# Shaping a minibinder for a Burkholderia L-psp protein

The target is an endoribonuclease L-psp family protein from Burkholderia arboris. The site spans helices and loops, mixing acidic, basic and hydrophobic side chains.

Target sequence: MIDREVIVPPTMQRVVERAGYAPAVRVGATVYCAGQVGRTPDLDVIADPEAQFLACWDNLRTVLEAAGCTFDDVVDMTTYHVGLSRHMAVFRDVKNRVFPRGTCAWTAIGVAELAHPGLLVEIKCVAIRRDAPAA

Starting minibinder, 89 residues: MYEDSLEEFERLVSELESIIRRYEEISEENGGDPNLEALLRFARSVISYARDKVAESDNDDDDSEVRRAASIIRSAIEAFRRFARELRN

In silico complex, binder last:
């Protein structure tokens, strides 16, 4: 059995209960984050694209912080976009304002749909926690 | 036109700040509701992001970035209106 730590931020208990997945799992120094989307805490999709992207980054930040990480610790990131051509300029503008540039391997992929109507982006990442707690 | 958009933006920011203060009190009364705490955190991020966007839009008479910033603030206000409706139910 793999020795793992399941990480659930206090604000994401409803997501775990309803969807049945872990927001993040740590194995050693490596933190595998589940994909995050632009939803409010009551799970409503935010209709405005720019606000949705900001909410998505905030949700990811919440998961990373619960794991003892920051955005600077992200080494690999895949973003999945509905309407990629239409929304990428705004997505990049938000990312450049809230996420460090040039610090991770980033792949952006267009997809036909995400889990819920109105979702425009899902961000999945892997982070390395540099300061693991002492035993 | 730019000045009018800036006035509307500042009005919306003031409205959201007032909402945040009111819901901070509600969160304290309810023992720190995690969903409300997350919504408050999002709203604060929206204000910070939108103000930076407006500060960087110090460009001629083009108010498009100020109007976008105002729209983002409106999205956060709407999220609280939906949350408030659920509390009454």
């Amino acid at each position: 059995m793999i020795d793992r730590e399941v990480i659930v931020p206090p604000t994401m208990q409803r997501v775990v209960e309803r969807a049945g997945y872990a927001p993040a799992v740590r194995v050693g120094a490596t933190v595998y984050c589940a994909g995050q989307v632009g939803r409010t805490p009551d799970l409503d999709v935010i209709a405005d694209p720019e606000a949705q992207f900001l909410a998505c980054w905030d949700n990811l930040r919440t998961v990373l912080e619960a794991a003892g990480c920051t955005f600077d610790d992200v080494v690999d990131m895949t973003t999945y976009h509905v309407g990629l051509s239409r929304h990428m300029a705004v997505f990049r503008d938000v990312k450049n304002r809230v996420f460090p540039r040039g610090t991770c391997a980033w792949t952006a992929i267009g997809v036909a749909e995400l889990a819920h109507p109105g979702l425009l982006v899902e961000i999945k990442c892997v982070a390395i926690r540099r300061d693991a707690p002492a035993a | 036109m730019y000045e009018d958009s800036l006035e509307e933006f500042e009005r919306l920011v003031s409205e959201l700040e007032s909402i945040i203060r009111r819901y901070e009190e509600i969160s304290e009364e309810n023992g720190g509701d995690p969903n409300l705490e997350a919504l408050l955190r999002f709203a604060r991020s929206v204000i910070s992001y939108a103000r930076d966007k407006v500060a960087e839009s110090d460009n001629d008479d083009d108010d498009s970035e100020v109007r976008r910033a105002a729209s983002i603030i409106r999205s956060a206000i709407e999220a609280f209106r939906r949350f408030a409706r659920e509390l009454r139910n």

All structures and mutation effects here come from computational prediction, not measurement. Each variant is made from the best design so far, called the reference, and compared with it. Residues belong to the binder unless marked as the target's.

## Leu39 to Met, Arg41 to Thr, Ile72 to Phe

Q: On helix 2, Leu39 has no steady contact and Arg41 grazes target Thr11 and Thr62. On helix 3, Ile72 rests against target Glu50 and Ala51. Is this variant a stronger binder?

A: No, it's predicted to be much weaker, with no reliable pose. Phenylalanine may crowd the interface, though any of the mutations could be responsible.

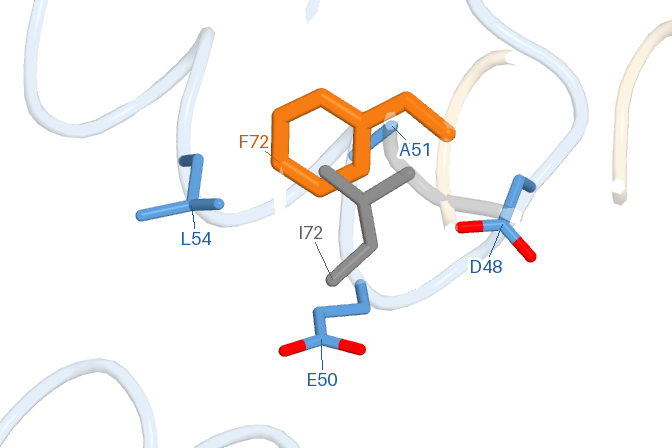
Ile72 to Phe near target Glu50 and Ala51, with the old side chain gray, the new one orange and target residues blue. Each close-up shows one of several predicted models, with close polar atoms joined by dashes; the description keeps to bonds found in a majority of the models.

## Val46 to Glu

Q: Val46, on helix 2, lies against target Leu54. I need a binder at least as good as the reference. Does glutamate clear that bar?

A: No, it falls far short in the prediction, and its placement is uncertain. Burying a charge against leucine is probably costly.

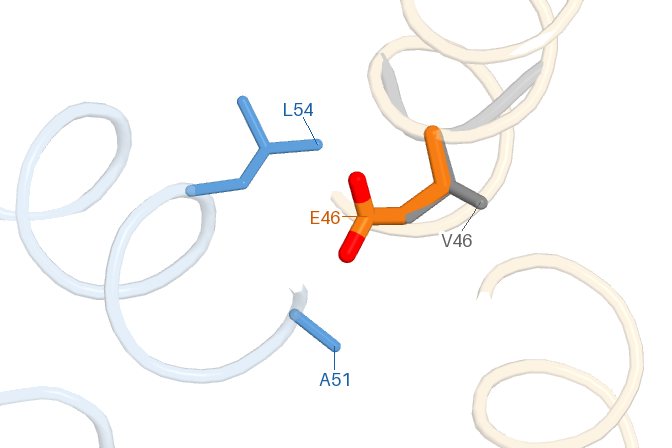
Val46 to Glu, overlaid on the reference pose, near target Ala51 and Leu54.

## Phe42 to Glu

Q: Phe42, on helix 2, covers target Ile46 and Ala55. After this mutation, does the binder bind more or less avidly?

A: Far less avidly, the prediction suggests. No convincing complex forms, likely because a carboxylate cannot replace the ring's hydrophobic packing.

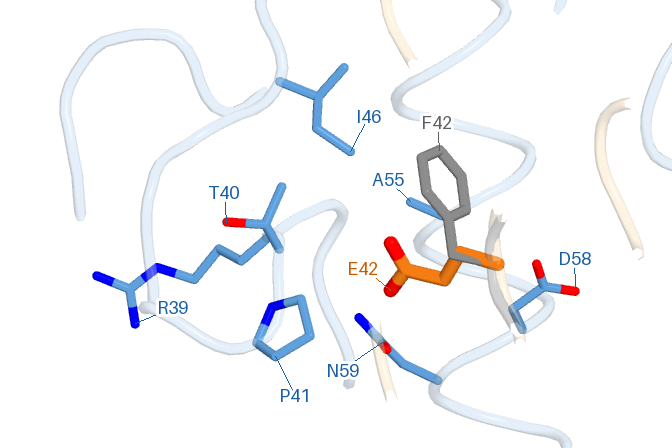
Phe42 to Glu, overlaid on the reference pose, near target Ile46 and Ala55.

## Arg41 to Glu

Q: Arg41 only brushes target Thr11 and Thr62. Is binding lost with glutamate?

A: Yes, predicted binding declines sharply, leaving no clear pose. Such light contacts don't explain this, though the acidic site may repel added negative charge.

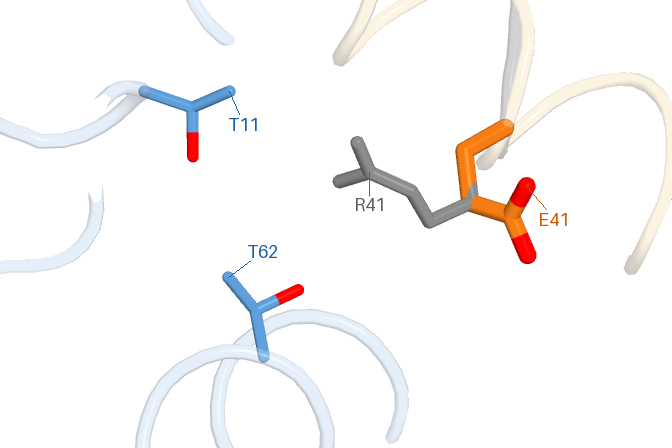
Arg41 to Glu, overlaid on the reference pose, near target Thr11 and Thr62.

## Ala38 to Ile, Leu39 to Gln, Asp52 to Glu

Q: Along helix 2, Ala38 meets target Thr11 and Pro41, Leu39 lacks a partner, and Asp52 grazes target Arg97. Could you tell me whether these mutations improve affinity?

A: No, computed affinity drops. Ile38 and Glu52 keep the old contacts, Gln39 reaches target Pro41, and Phe83 meets target Asp42. However, Ile72 leaves target Ala51, which may outweigh those gains.

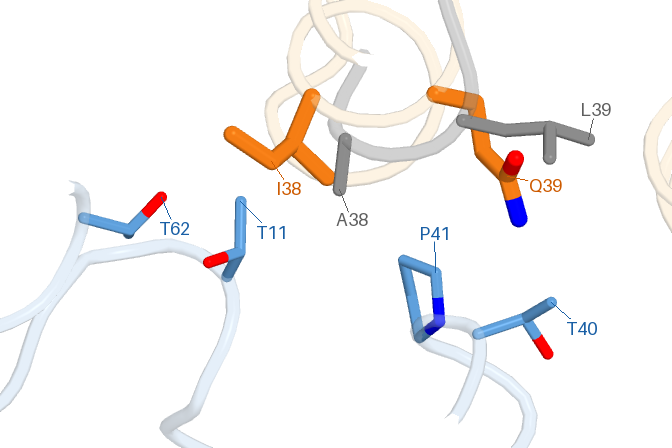
Ala38 to Ile and Leu39 to Gln near target Thr11 and Pro41.

## Phe42 to Ile, Arg68 to Lys, Ile72 to Val

Q: Phe42 and Ile72 supply packing, while Arg68 on helix 3 forms salt bridges with target Asp48 and Glu50. What is the expected outcome of shrinking all three?

A: Probably greatly diminished binding. No dependable pose emerges, perhaps because the shorter side chains together give up too much contact.

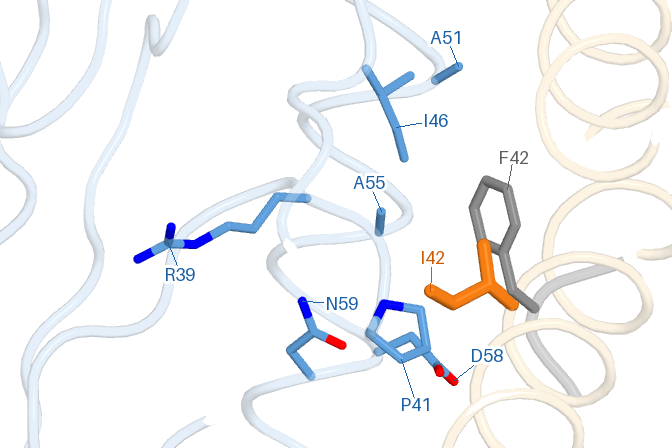
Phe42 to Ile near target Ile46 and Ala55.

## Ile72 to His

Q: Ile72 sits against target Glu50 and Ala51. Is the histidine variant a stronger binder?

A: No, it's modelled as far weaker and cannot be placed reliably. A rigid, polar ring seems to suit this spot poorly.

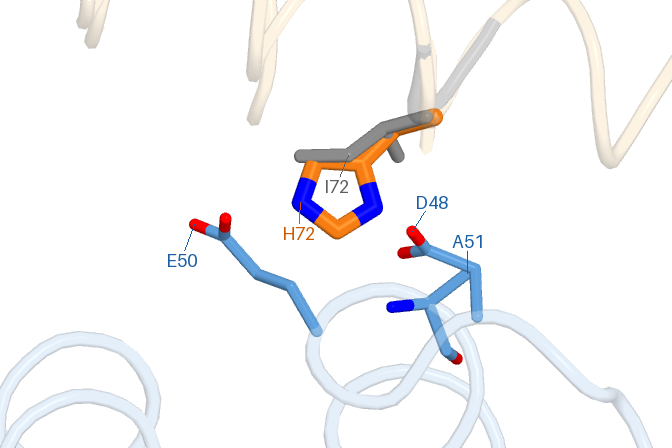
Ile72 to His, overlaid on the reference pose, near target Glu50 and Ala51.

## Arg41 to Tyr, Val46 to Asn, Ser75 to Thr

Q: Arg41 skims target Thr11 and Thr62, Val46 contacts target Leu54, and Ser75 on helix 3 brushes target Asp48 and Ala51. Is this variant at least as good as the reference?

A: Yes, it roughly matches it in the prediction, in a different pose. Tyr41 lies against target Thr40 and Pro41, while Asn46 grazes target Leu54 and Asp58. Thr75 meets target Glu50 and Leu54 and hydrogen-bonds to target Arg97. These contacts may offset the lost valine packing, but the reference stays.

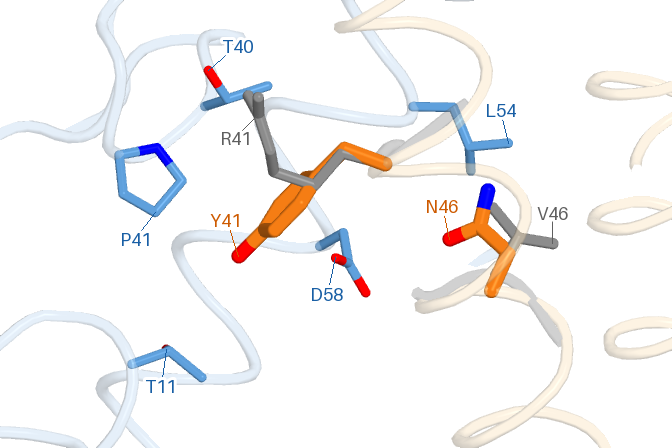
Arg41 to Tyr and Val46 to Asn near target Pro41 and Leu54, with the old binder overlaid on the new pose.

## Pro34 to Leu, Ala38 to Leu, Glu86 to Leu

Q: Pro34 on helix 2 grazes target Pro10 and Thr11, Ala38 meets target Thr11 and Pro41, and Glu86 on helix 3 sits near the like-charged target Asp44. With leucines, is binding more or less avid?

A: Apparently neither; predicted binding looks unchanged. Leu34 packs more fully, Leu38 keeps the same partners, Leu86 meets target Asp42, and Arg41 hydrogen-bonds to target Thr62. Extra loop contact seems to add little, and the mutations are not kept.

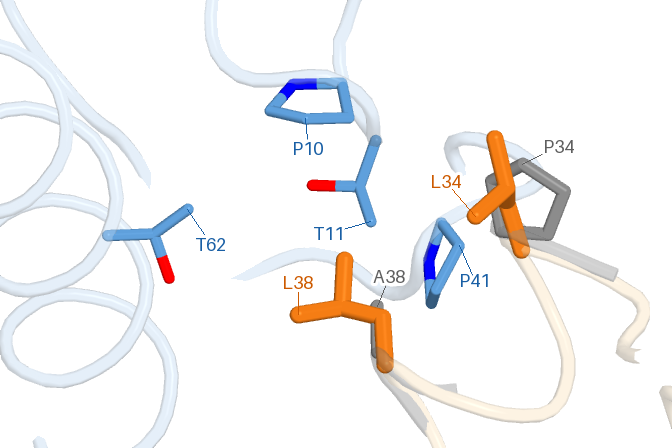
Ala38 to Leu and Pro34 to Leu near target Pro10, Thr11 and Pro41.

## Arg82 to Lys

Q: Arg82, on helix 3, hardly reaches target Asp44 and Val45. Is binding lost with lysine?

A: No, predicted binding improves. Lys82 forms a salt bridge with target Asp44, perhaps because its shorter side chain places the charge better. This becomes the reference.

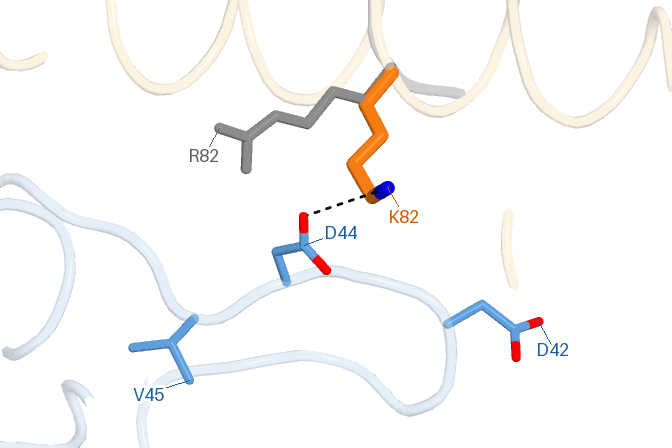
Arg82 to Lys near target Asp44 and Val45.

## Val46 to Tyr, Tyr49 to Arg, Lys82 to Gln

Q: Val46 touches target Leu54, and Lys82 pairs with target Asp44. Tyr49, on helix 2, hydrogen-bonds to target Glu50 and nestles among target Leu54, Val94 and Arg97. Could you say whether these mutations improve affinity?

A: No, computed affinity drops steeply, and the pose is unresolved. Disturbing the central packing while removing a salt bridge is a plausible cause.

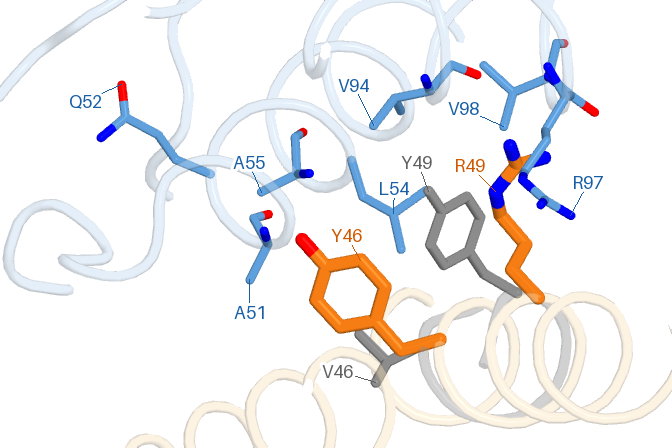
Tyr49 to Arg and Val46 to Tyr, overlaid on the reference pose, near target Leu54, Val94 and Arg97.

## Tyr49 to Phe, Arg68 to Val, Ile72 to Val

Q: Tyr49, Arg68 and Ile72 all contact target Glu50. What outcome is expected from replacing them?

A: Probably much weaker binding, with no trustworthy pose. Losing the hydroxyl and positive charge may leave target Glu50 short of partners, though neither effect is isolated.

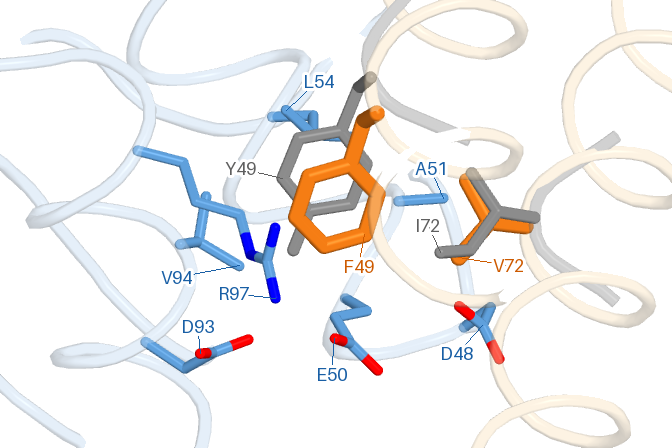
Tyr49 to Phe and Ile72 to Val near target Glu50 and Leu54.

## Ser71 to Asn, Ala76 to Ile, Ala79 to Gln

Q: On helix 3, Ser71 hydrogen-bonds to target Asp48, and neither alanine makes lasting contact. Is this variant a stronger binder?

A: Yes, it's predicted to be stronger and becomes the reference. Gln79 hydrogen-bonds to target Thr40 and lies against target Ile46, Asn71 only grazes target Asp48, and Ile76 has no steady partner. Phe42 gains target Asp58 and Ile72 gains target Leu54. Together these may outweigh the contacts lost from Ala38, Ser45 and Arg68 to target Thr11, Asp58 and Asp48, respectively.

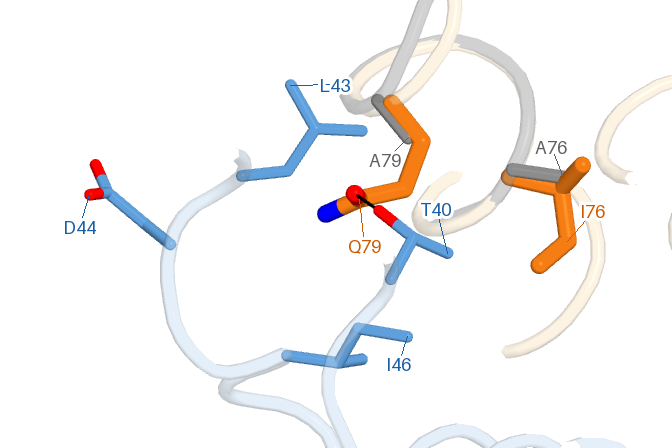
Ala79 to Gln and Ala76 to Ile, with target Thr40 and Ile46.

## Asn35 to Trp, Lys53 to Glu, Asn71 to Asp

Q: On helix 2, Asn35 brushes target Thr11, Pro41 and Asp42, and Lys53 bridges target Glu50 and Asp93. Asn71 grazes target Asp48. Does this variant at least match the reference?

A: No, it's computed to fall far short, without a settled pose. The new carboxylates probably repel the target's acids, and tryptophan's bulk may contribute.

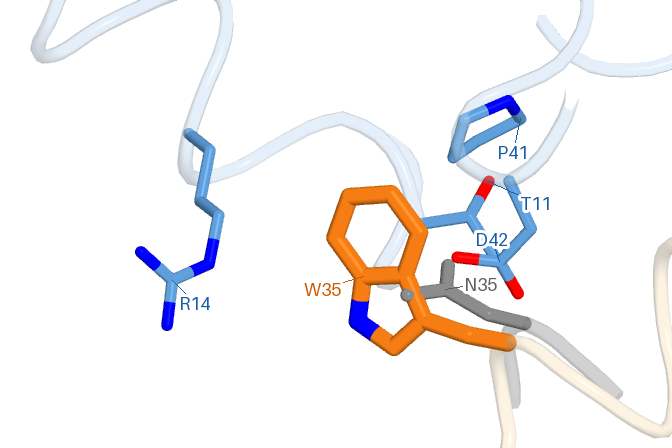
Asn35 to Trp near target Thr11, Pro41 and Asp42.

## Ile72 to Arg

Q: Ile72 now contacts target Glu50, Ala51 and Leu54. With arginine, is binding more or less avid?

A: Much less avid, by prediction. Arg72 forms salt bridges with target Asp48 and Glu50 but gives up target Ala51 and Leu54. Among other shifts, Lys53 loses its bridge to target Glu50. The new charge pairs apparently cannot replace compact nonpolar packing.

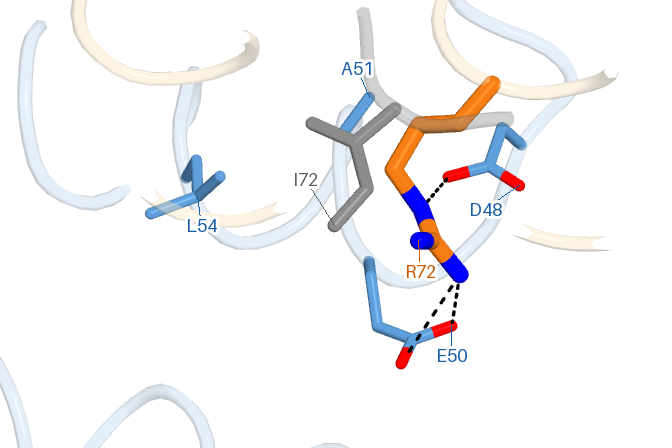
Ile72 to Arg near target Asp48, Glu50 and Ala51.

## Ala38 to Leu, Arg41 to Leu, Glu86 to Met

Q: The original residues now just skim target Thr11, Thr62 and Leu43, respectively. Is binding lost with hydrophobic replacements?

A: Yes, modelled binding declines heavily, and no credible complex emerges. The faint original contacts don't explain why.

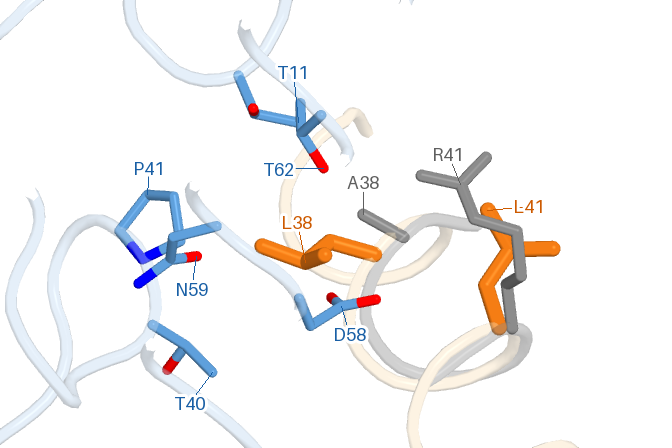
Ala38 to Leu and Arg41 to Leu, overlaid on the reference pose, near target Thr11 and Thr62.

## Ser45 to Arg, Ile72 to Val, Glu86 to Asn

Q: Ser45 on helix 2 now lacks a partner, Ile72 meets target Glu50, Ala51 and Leu54, and Glu86 grazes target Leu43. Would you tell me whether these mutations improve affinity?

A: Yes, predicted affinity improves, making this the reference. Arg45 forms a salt bridge with target Asp58 and lies against target Arg61 despite their like charges. Val72 keeps target Glu50 and Ala51, while Asn86 brushes target Asp42 and Leu43. Tyr49 loses target Val98, and Lys53's charge no longer crowds target Arg97. The new bridge and reduced negative charge may both help.

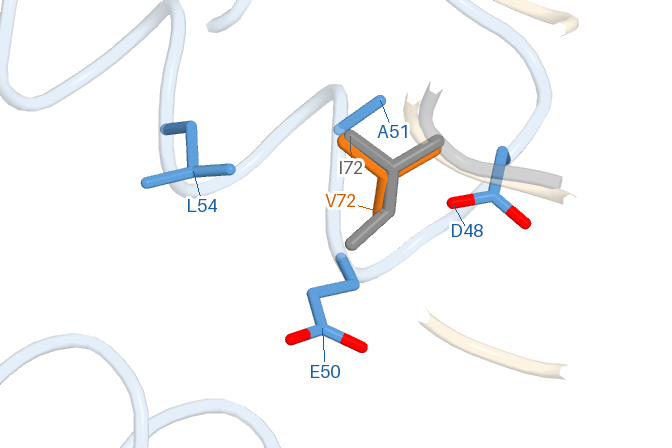
Ile72 to Val near target Glu50 and Ala51.

## Phe42 to Trp, Arg45 to Gln, Lys53 to Arg

Q: Phe42 covers target Leu54, Ala55 and Asp58, Arg45 pairs with target Asp58, and Lys53 bridges target Glu50 and Asp93. What is the expected outcome?

A: Probably greatly diminished binding. Arg53 keeps the bridges but brings its charge near target Arg97, Trp42 trades target Leu54 for Ile46, and Gln45 hardly reaches target Asp58. Val72 also leaves target Ala51. The lost salt bridge and shifted packing may share the blame.

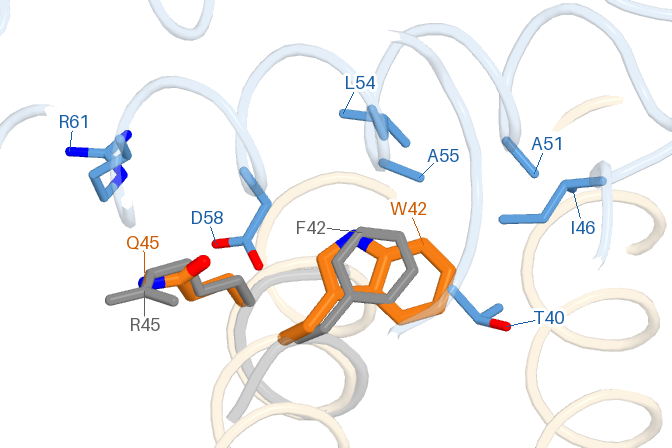
Phe42 to Trp and Arg45 to Gln near target Ala55, Asp58 and Arg61.

## What this target wants

The best design carries Ser45 to Arg, Ser71 to Asn, Ile72 to Val, Ala76 to Ile, Ala79 to Gln, Arg82 to Lys and Glu86 to Asn. It is predicted to bind far better than the start, with a confidently modelled interface.

Final sequence: MYEDSLEEFERLVSELESIIRRYEEISEENGGDPNLEALLRFARRVISYARDKVAESDNDDDDSEVRRAANVIRSIIEQFRKFARNLRN

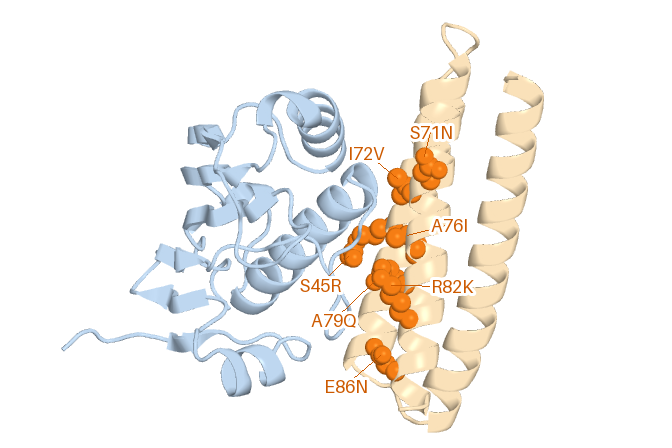
The final complex, with the target pale blue, the binder pale orange and side chains that differ from the start as orange spheres.

The predictions favor a hydrophobic center bordered by partners for the target's acids. On helix 2, Phe42 covers target Leu54 and Ala55, while Tyr49 packs among target Leu54, Val94 and Arg97 and hydrogen-bonds to target Glu50. Around them, Arg45 pairs with target Asp58, Lys53 with target Glu50 and Asp93, and Glu56 with target Arg97.

On helix 3, they favor a compact aliphatic residue, isoleucine or valine, at position 72. The amides of Gln79 and of helix 2's Asn35 hydrogen-bond to the target's loop at Thr40 and Asp42. Lysine at 82 is the only gain shown in isolation, although its salt bridge is not among the final design's main contacts.

The predictions disfavor glutamate at 41, 42 or 46 and histidine or arginine at 72, and variants adding hydrophobic bulk around position 38 show no advantage.